The target is a UBC core domain-containing protein from Pentapetalae.

Target sequence: MDDGDDIYMRSWTGTIIGPHNSVHEGRIYQLKLFCDKDYPEKPPTVRFHSRVNMTCVNHETGVVEPKKFGILANWQREYTMEDILTQLKKEMAAPHNRKLVQPPEGTYF

Starting antibody Fv, numbered sequentially along each chain: VH: EVKLEESGGGLVQPGGSMKLSCAASGFTFSKVYMDWVRQSPEKGLEWVAEIENKAENYATNYAESVKGRFTISRDDSRSVVYLQMNNLKPEDTGIYYCTGKQNQYWGQGTTLTVSS VL: DIVLTQSPASLAVSLGQRATISCRASESNSDIDRLTRNWFQQKAGQPPKFLIYATSMLLSGVPARFSGSGSGTDFSLIIHPVEEDDTAVYFCQQANEDSSTFGGGTKLEIK

The predicted pose of the binder on its target:
Amino acid sequence: MDDGDDIYMRSWTGTIIGPHNSVHEGRIYQLKLFCDKDYPEKPPTVRFHSRVNMTCVNHETGVVEPKKFGILANWQREYTMEDILTQLKKEMAAPHNRKLVQPPEGTYF
Amino acid sequence: EVKLEESGGGLVQPGGSMKLSCAASGFTFSKVYMDWVRQSPEKGLEWVAEIENKAENYATNYAESVKGRFTISRDDSRSVVYLQMNNLKPEDTGIYYCTGKQNQYWGQGTTLTVSS
Amino acid sequence: DIVLTQSPASLAVSLGQRATISCRASESNSDIDRLTRNWFQQKAGQPPKFLIYATSMLLSGVPARFSGSGSGTDFSLIIHPVEEDDTAVYFCQQANEDSSTFGGGTKLEIK
Repeated sequence: MDDGDDIYMRSWTGTIIGPHNSVHEGRIYQLKLFCDKDYPEKPPTVRFHSRVNMTCVNHETGVVEPKKFGILANWQREYTMEDILTQLKKEMAAPHNRKLVQPPEGTYF
Repeated sequence: EVKLEESGGGLVQPGGSMKLSCAASGFTFSKVYMDWVRQSPEKGLEWVAEIENKAENYATNYAESVKGRFTISRDDSRSVVYLQMNNLKPEDTGIYYCTGKQNQYWGQGTTLTVSS
Repeated sequence: DIVLTQSPASLAVSLGQRATISCRASESNSDIDRLTRNWFQQKAGQPPKFLIYATSMLLSGVPARFSGSGSGTDFSLIIHPVEEDDTAVYFCQQANEDSSTFGGGTKLEIK
């Protein structure tokens, strides 16, 4: 029985413009969001391509760690990719991220 | 070119007061949070105070050793950060540096001596 | 408050050799600590110069012979190969959300 070719990961490209009055201001952050067969019951895997220092982002891989990021940790199937990106933008401006020294613009994971 | 220029240091007796100023240029001052860091032979580098930008409602934080005695403030229209120091103690003696952008910008420092 | 203890207080190293400067924090908050641990260089008569942020990331213009690492309560600055220009005092820092702490400094001399 061969049904493996019916399972494809769907990949989405996201863009975040760094929040005003933050160290991220004016920077463009590129992300990938991967949906497996369990989406939308499970959240997508979210990975920054553009380098960023944030508490919820794995330093080596750029993966947004679900247990450190509320919308992914408490996922609801009606949430959208736009909701994820909006909450990530808010997280960039949060007190625990706002003052972190950031990698050079234009560097990637 | 970024410049931070401190002024207002000098000799003061214990219990006295002093106000330091730091004039900033070469960057968008109003968007950058600012710090004071001091240095003495006995304690090395010691963070003193920080003040956030307008978007963060100019929130401040202080080292425990100076809470209640020191007040950091800023004037975005003049691009100046201040440090009002009251009830000065000998252990406050040192070089006071103005810093900005997560300690990436540093002035040359102004010396405060608290001695009888 | 977090206390940072640097060792050694003073270090003499031959040109071309490896210098290792250690910093130990009195407590650790794992992933957040990695992002807030920094190193500074101060040459005589000058203010501190930022070298390394987020434990291991070099500031622009800092030579590749500088590196940083760390885990748990311990983090280190490594200079290899040591050059004449590296004579300075080195400070570690932990820059938390609402406070910041520096180590006591390590004087590096070239013998």

All structures and outcomes here come from computational prediction, and none has been tested experimentally.

What do heavy-chain K31S and light-chain E97R do to the starting design, our first reference? Result: The pair is predicted to be strongly deleterious. In CDR-H1, K31 had a salt bridge to target E25, while E97 in CDR-L3 lay against target P95 and H96, its backbone hydrogen-bonded to target K99. The variant cannot be placed reliably, so the cause is uncertain, though arginine may sit poorly near the target's basic residues.

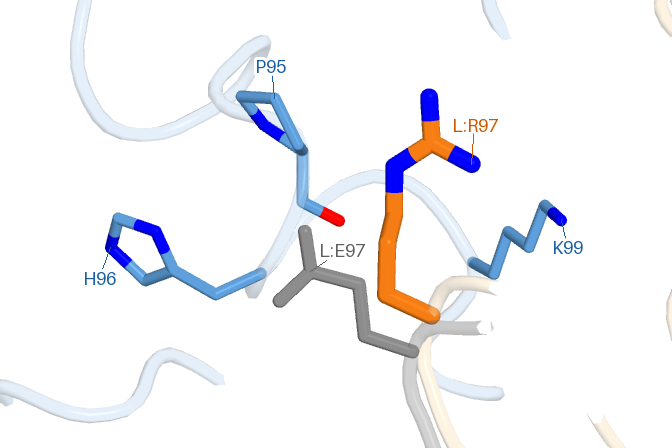
Light-chain E97R near target P95, H96 and K99, with the old side chain gray, the new one orange and target residues blue. The close-ups each come from a single predicted structure, whose polar contacts are dashed; the description keeps to bonds found in a majority of the models.

How does light-chain A95F fare? Result: It outperforms the reference by a wide margin in silico. This CDR-L3 alanine made no lasting contact, whereas phenylalanine reaches target K99 and L100. The ring probably fills empty space against the leucine and the nonpolar stem of the lysine. This variant becomes the reference.

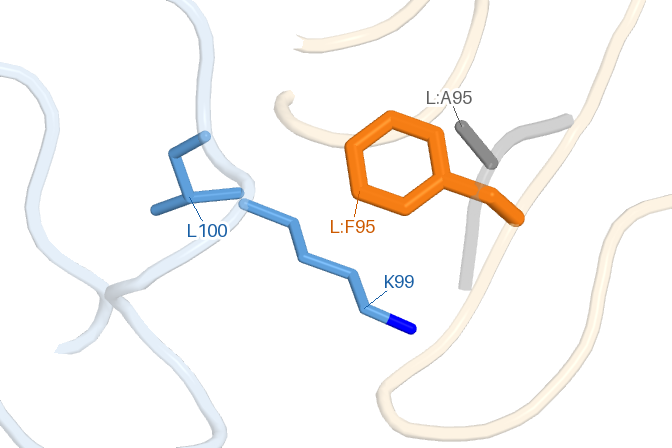
Light-chain A95F with target K99 and L100.

What about light-chain L35A, in CDR-L1? Result: The calculation strongly disfavors it. Leucine rested against target N53, T55 and L100, and alanine no longer reaches N53. Light-chain D31 also loses its salt bridge to target K68. A methyl group seems too small to support this part of the interface, and leucine stays.

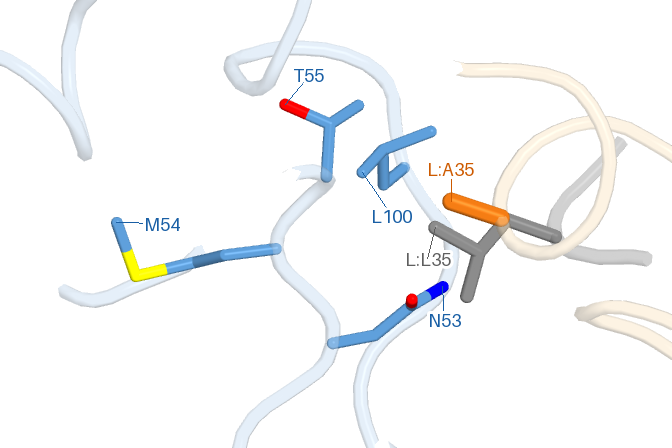
Light-chain L35A with target N53, M54, T55 and L100.

What follows from light-chain D31N and Y53I? Result: Binding is predicted to weaken sharply. Asparagine removes the charge that paired with target K68, and isoleucine replaces a framework ring that lay on target V101 and Q102. No dependable complex emerges, and either mutation could be responsible.

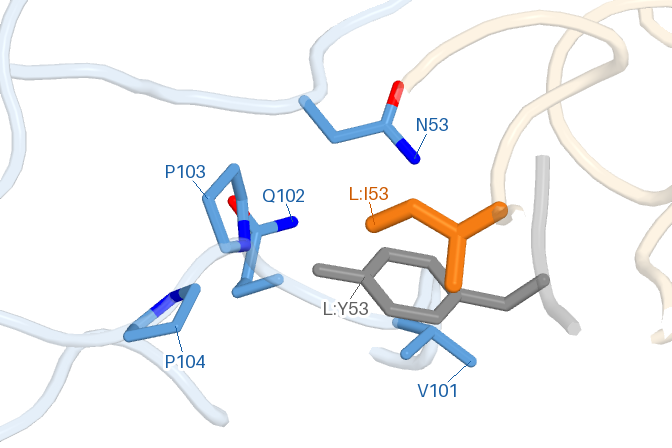
Light-chain Y53I with target N53, V101, Q102, P103 and P104.

How do light-chain F95A and N96S compare with the reference? Result: They underperform badly in silico. Position 95 gives up its packing against target K99 and L100, and position 96 loses a glancing contact with K99. Since phenylalanine helped so much on its own, its removal is the likelier cause.

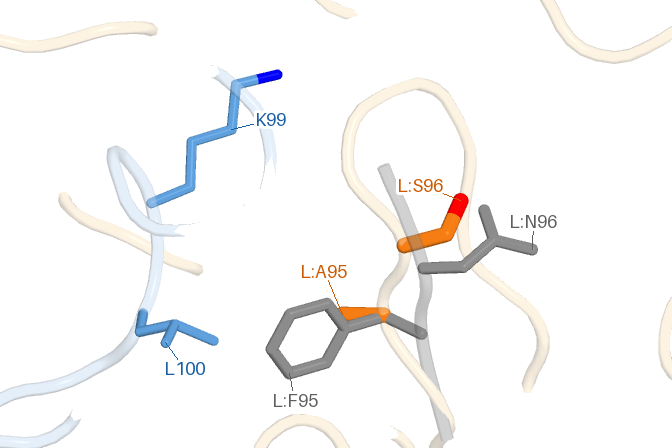
Light-chain F95A and N96S with target K99 and L100.

What happens with heavy-chain Q102F and light-chain Y53V? Result: This combination is predicted to be highly deleterious. The CDR-H3 glutamine touched target K99 and V101, and the tyrosine covered target V101 and Q102. One side chain grows as the other shrinks, but without a trustworthy pose their effects cannot be separated.

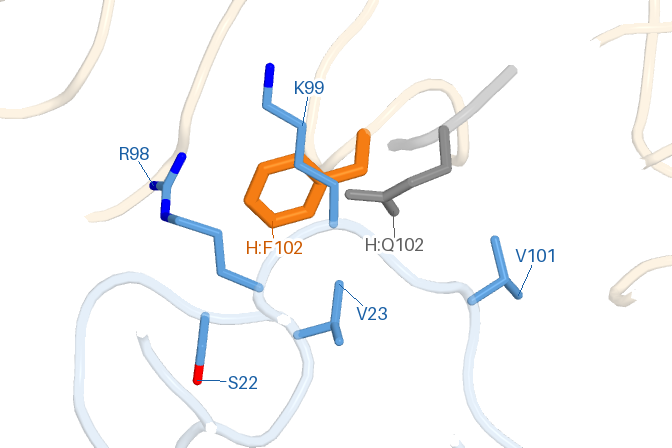
Heavy-chain Q102F with target S22, V23, R98, K99 and V101.

And heavy-chain Q104G with light-chain F95S? Result: The variant is heavily disfavored by the calculation. Glycine drops a marginal CDR-H3 contact with target V101, and serine keeps none of the ring's packing on target K99 and L100. Heavy-chain Q102 also loses touch with the target. The outcome fits a need for bulk at light-chain 95, though glycine may also loosen CDR-H3.

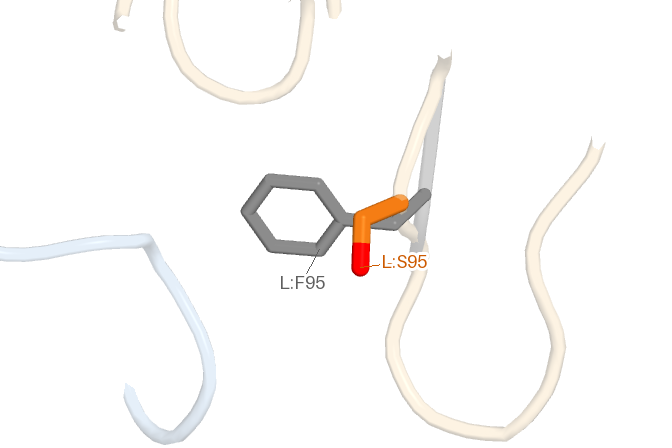
Light-chain F95S, with the old binder overlaid on the new pose and no target residue near enough to draw.

Where do light-chain R34Q and Y53F lead? Result: Together they are predicted to weaken binding. Glutamine in CDR-L1 still lies against target H59 but lacks arginine's hydrogen bond to it. Phenylalanine keeps the contacts with target V101 and Q102 and adds P103. The pose survives with a ring at this position, but the contacts do not show which mutation carries the cost.

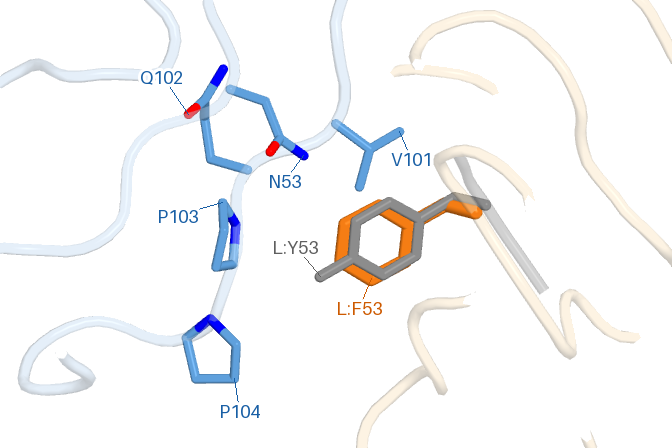
Light-chain Y53F with target N53, V101, Q102, P103 and P104.

What is the effect of heavy-chain A55S and light-chain I32D? Result: The pair is predicted to be beneficial. In CDR-H2, serine touches target N21 as alanine did. In CDR-L1, isoleucine only grazed target T55, while aspartate settles against it and forms a salt bridge with target K68. Small polar residues may suit these polar surroundings, though neither mutation can take sole credit. Both join the reference.

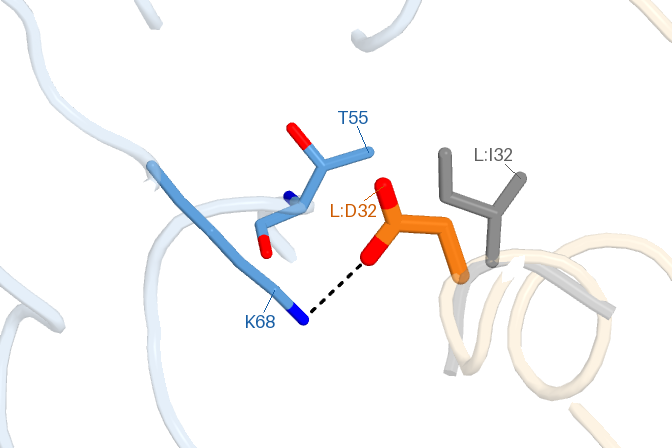
Light-chain I32D with target T55 and K68.

How do heavy-chain Y33R and light-chain Y53Q perform? Result: They underperform severely in silico. The CDR-H1 tyrosine lay against target K99, and the light-chain tyrosine against target V101 and Q102. The new complex is too uncertain to read, but both rings are gone, and arginine could bring a like charge close to K99.

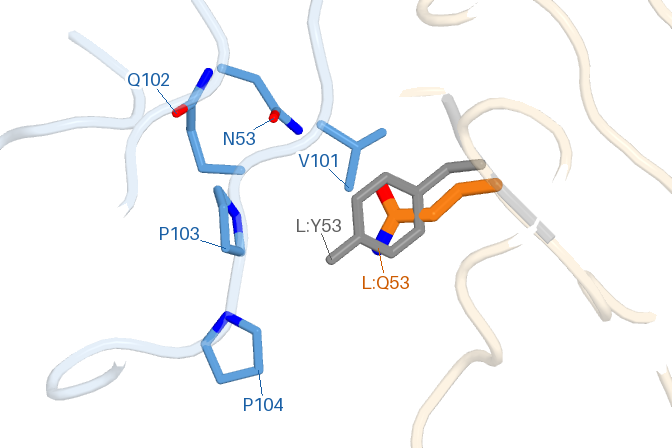
Light-chain Y53Q with target N53, V101, Q102, P103 and P104.

What do heavy-chain N53R and E56L do in CDR-H2? Result: The calculation favors them. Asparagine only brushed target N21 and R98, whereas arginine hydrogen-bonds to the backbone of target H20 and S22 and pairs with target E25. Leucine abandons glutamate's salt bridge to target R98 and just skims N21, but heavy-chain E50 now pairs with R98 and E52 packs against it. Arginine's reach and hydrogen-bond donors plausibly suit this loop, though it is not tested alone. Both mutations are carried forward.

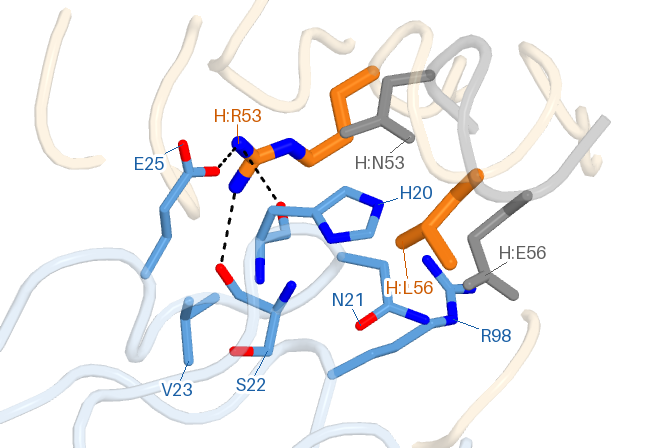
Heavy-chain N53R and E56L with target H20, N21, S22, V23, E25 and R98.

What if heavy-chain L56E is combined with light-chain F95A? Result: A large loss of binding is predicted. Glutamate recovers its salt bridge to target R98, while heavy-chain E50 loses its own. Alanine again leaves target K99 and L100 without the ring. That lost packing is the likelier culprit, and the restored charge pair does not make up for it.

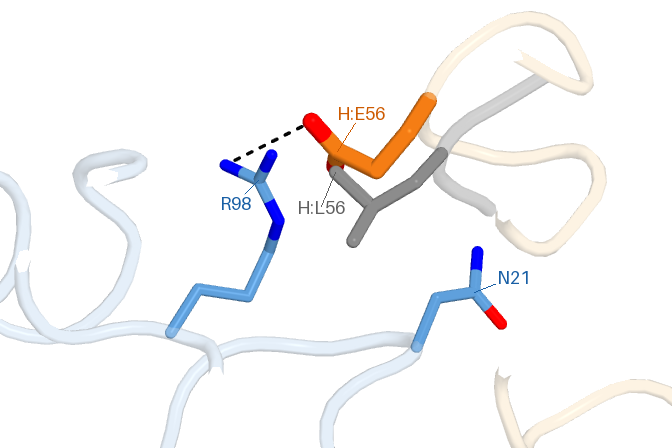
Heavy-chain L56E with target N21 and R98.

What does light-chain R34F do alone? Result: It is predicted to be neutral. Phenylalanine stays against target H59 without arginine's hydrogen bond, and light-chain M57 slips off target P103. The bond to H59 appears dispensable, at least when a ring supplies the packing. The reference keeps arginine.

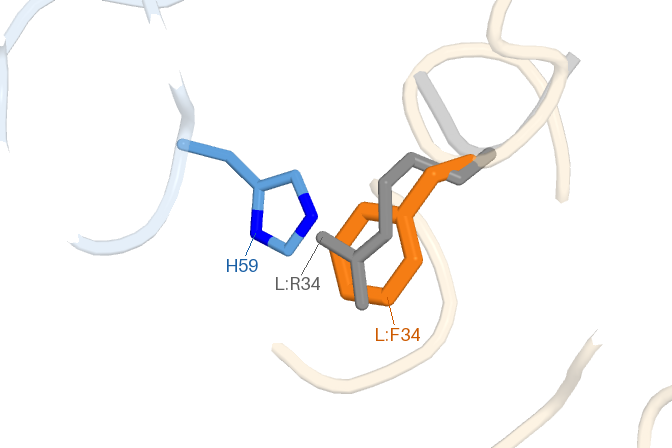
Light-chain R34F with target H59.

How about heavy-chain Y33H and E52K? Result: The calculation disfavors this variant by a large margin. Histidine only grazes target K99, where tyrosine packed firmly. Lysine loses glutamate's packing and salt bridge with target R98, and the link from heavy-chain E50 to R98 also goes. Charge reversal beside two basic target residues is a plausible cause, though the smaller ring may contribute.

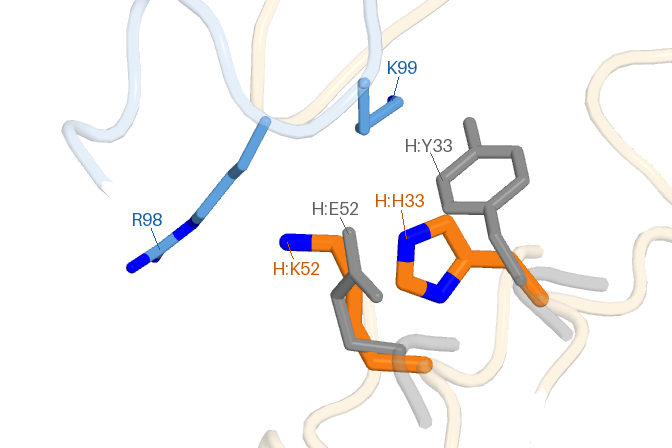
Heavy-chain Y33H and E52K with target R98 and K99.

What comes of light-chain D32N and N96P? Result: They are predicted to weaken binding greatly. Asparagine at 32 still touches target T55 but forms no salt bridge with target K68. Position 96 loses its backbone hydrogen bond to target K99, and several CDR-H2 contacts disappear. Proline, which lacks a backbone NH and restricts the chain, may distort CDR-L3.

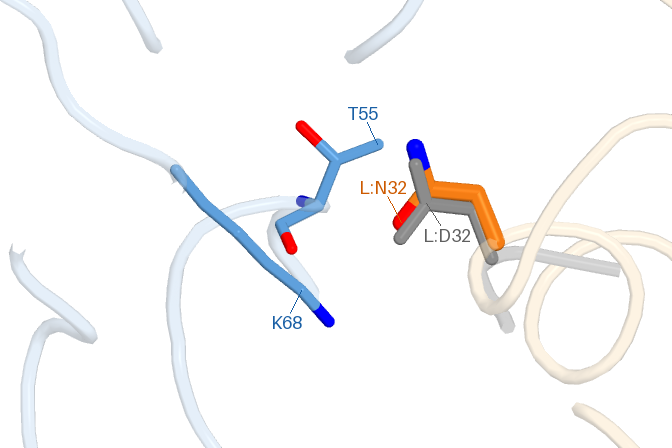
Light-chain D32N with target T55 and K68.

And light-chain D32S on its own? Result: It performs about as well as the reference in silico. Serine keeps the contact with target T55 and gives up the salt bridge to K68. That charge pair therefore seems optional, which points toward proline as the main problem in the previous variant. The reference is unchanged.

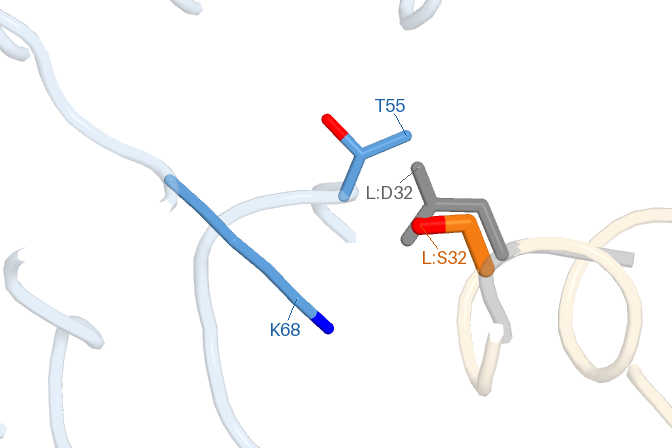
Light-chain D32S with target T55 and K68.

What do heavy-chain Q104V and light-chain L35I bring? Result: The pair is predicted to be markedly deleterious. Valine packs on target V101, which glutamine only brushed, but isoleucine holds none of leucine's contacts with target N53, T55 and L100. Heavy-chain R53 also loses its bonds to the backbone of target H20 and S22. Isoleucine branches closer to the backbone than leucine and may fit poorly, although valine could share the blame.

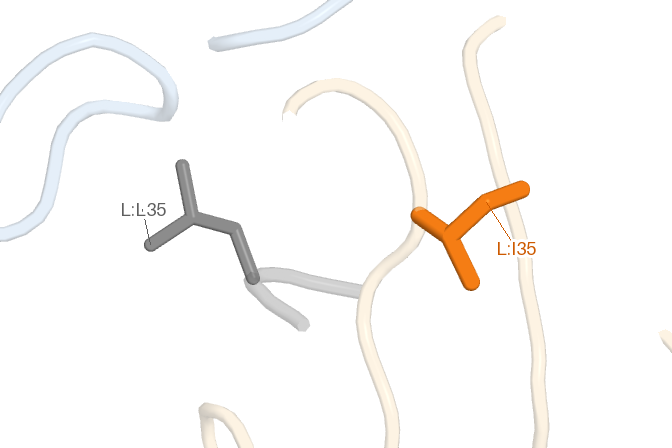
Light-chain L35I, with the old binder overlaid on the new pose and no target residue within drawing range.

The best design overall carries heavy-chain N53R, A55S and E56L with light-chain I32D and A95F. It far outperforms the starting design in silico, and its interface is predicted with confidence.

Final sequence: VH: EVKLEESGGGLVQPGGSMKLSCAASGFTFSKVYMDWVRQSPEKGLEWVAEIERKSLNYATNYAESVKGRFTISRDDSRSVVYLQMNNLKPEDTGIYYCTGKQNQYWGQGTTLTVSS VL: DIVLTQSPASLAVSLGQRATISCRASESNSDDDRLTRNWFQQKAGQPPKFLIYATSMLLSGVPARFSGSGSGTDFSLIIHPVEEDDTAVYFCQQFNEDSSTFGGGTKLEIK

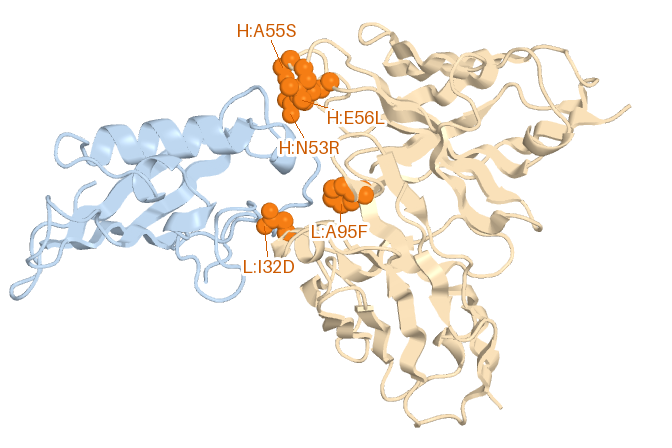
The final complex, with the target pale blue, the binder pale orange and side chains that differ from the start as orange spheres.

So what does this target want? Above all, the predictions favor nonpolar packing around target K99 and L100. Phenylalanine at light-chain 95 and leucine at light-chain 35 have the clearest support, each from a single mutation. Tyrosines at heavy-chain 33 and light-chain 53 cover target K99 and V101 respectively. Every variant replacing either one scores worse, though always alongside another mutation.

Around that core, the favored design matches the target's charges. Heavy-chain E50 and E52 face the basic stretch at target R98 and K99, while heavy-chain K31 and R53 meet target E25, with the arginine also bonding to the neighboring loop's backbone. The edges look more tolerant: light-chain 32 accepts aspartate or serine, and light-chain 34 accepts arginine or phenylalanine.

The predictions argue against small side chains at light-chain 35 and 95. On the weaker evidence of paired mutations, they also disfavor isoleucine at light-chain 35, proline at light-chain 96, loss of the ring at light-chain 53, and positive charge at heavy-chain 33, heavy-chain 52 or light-chain 97.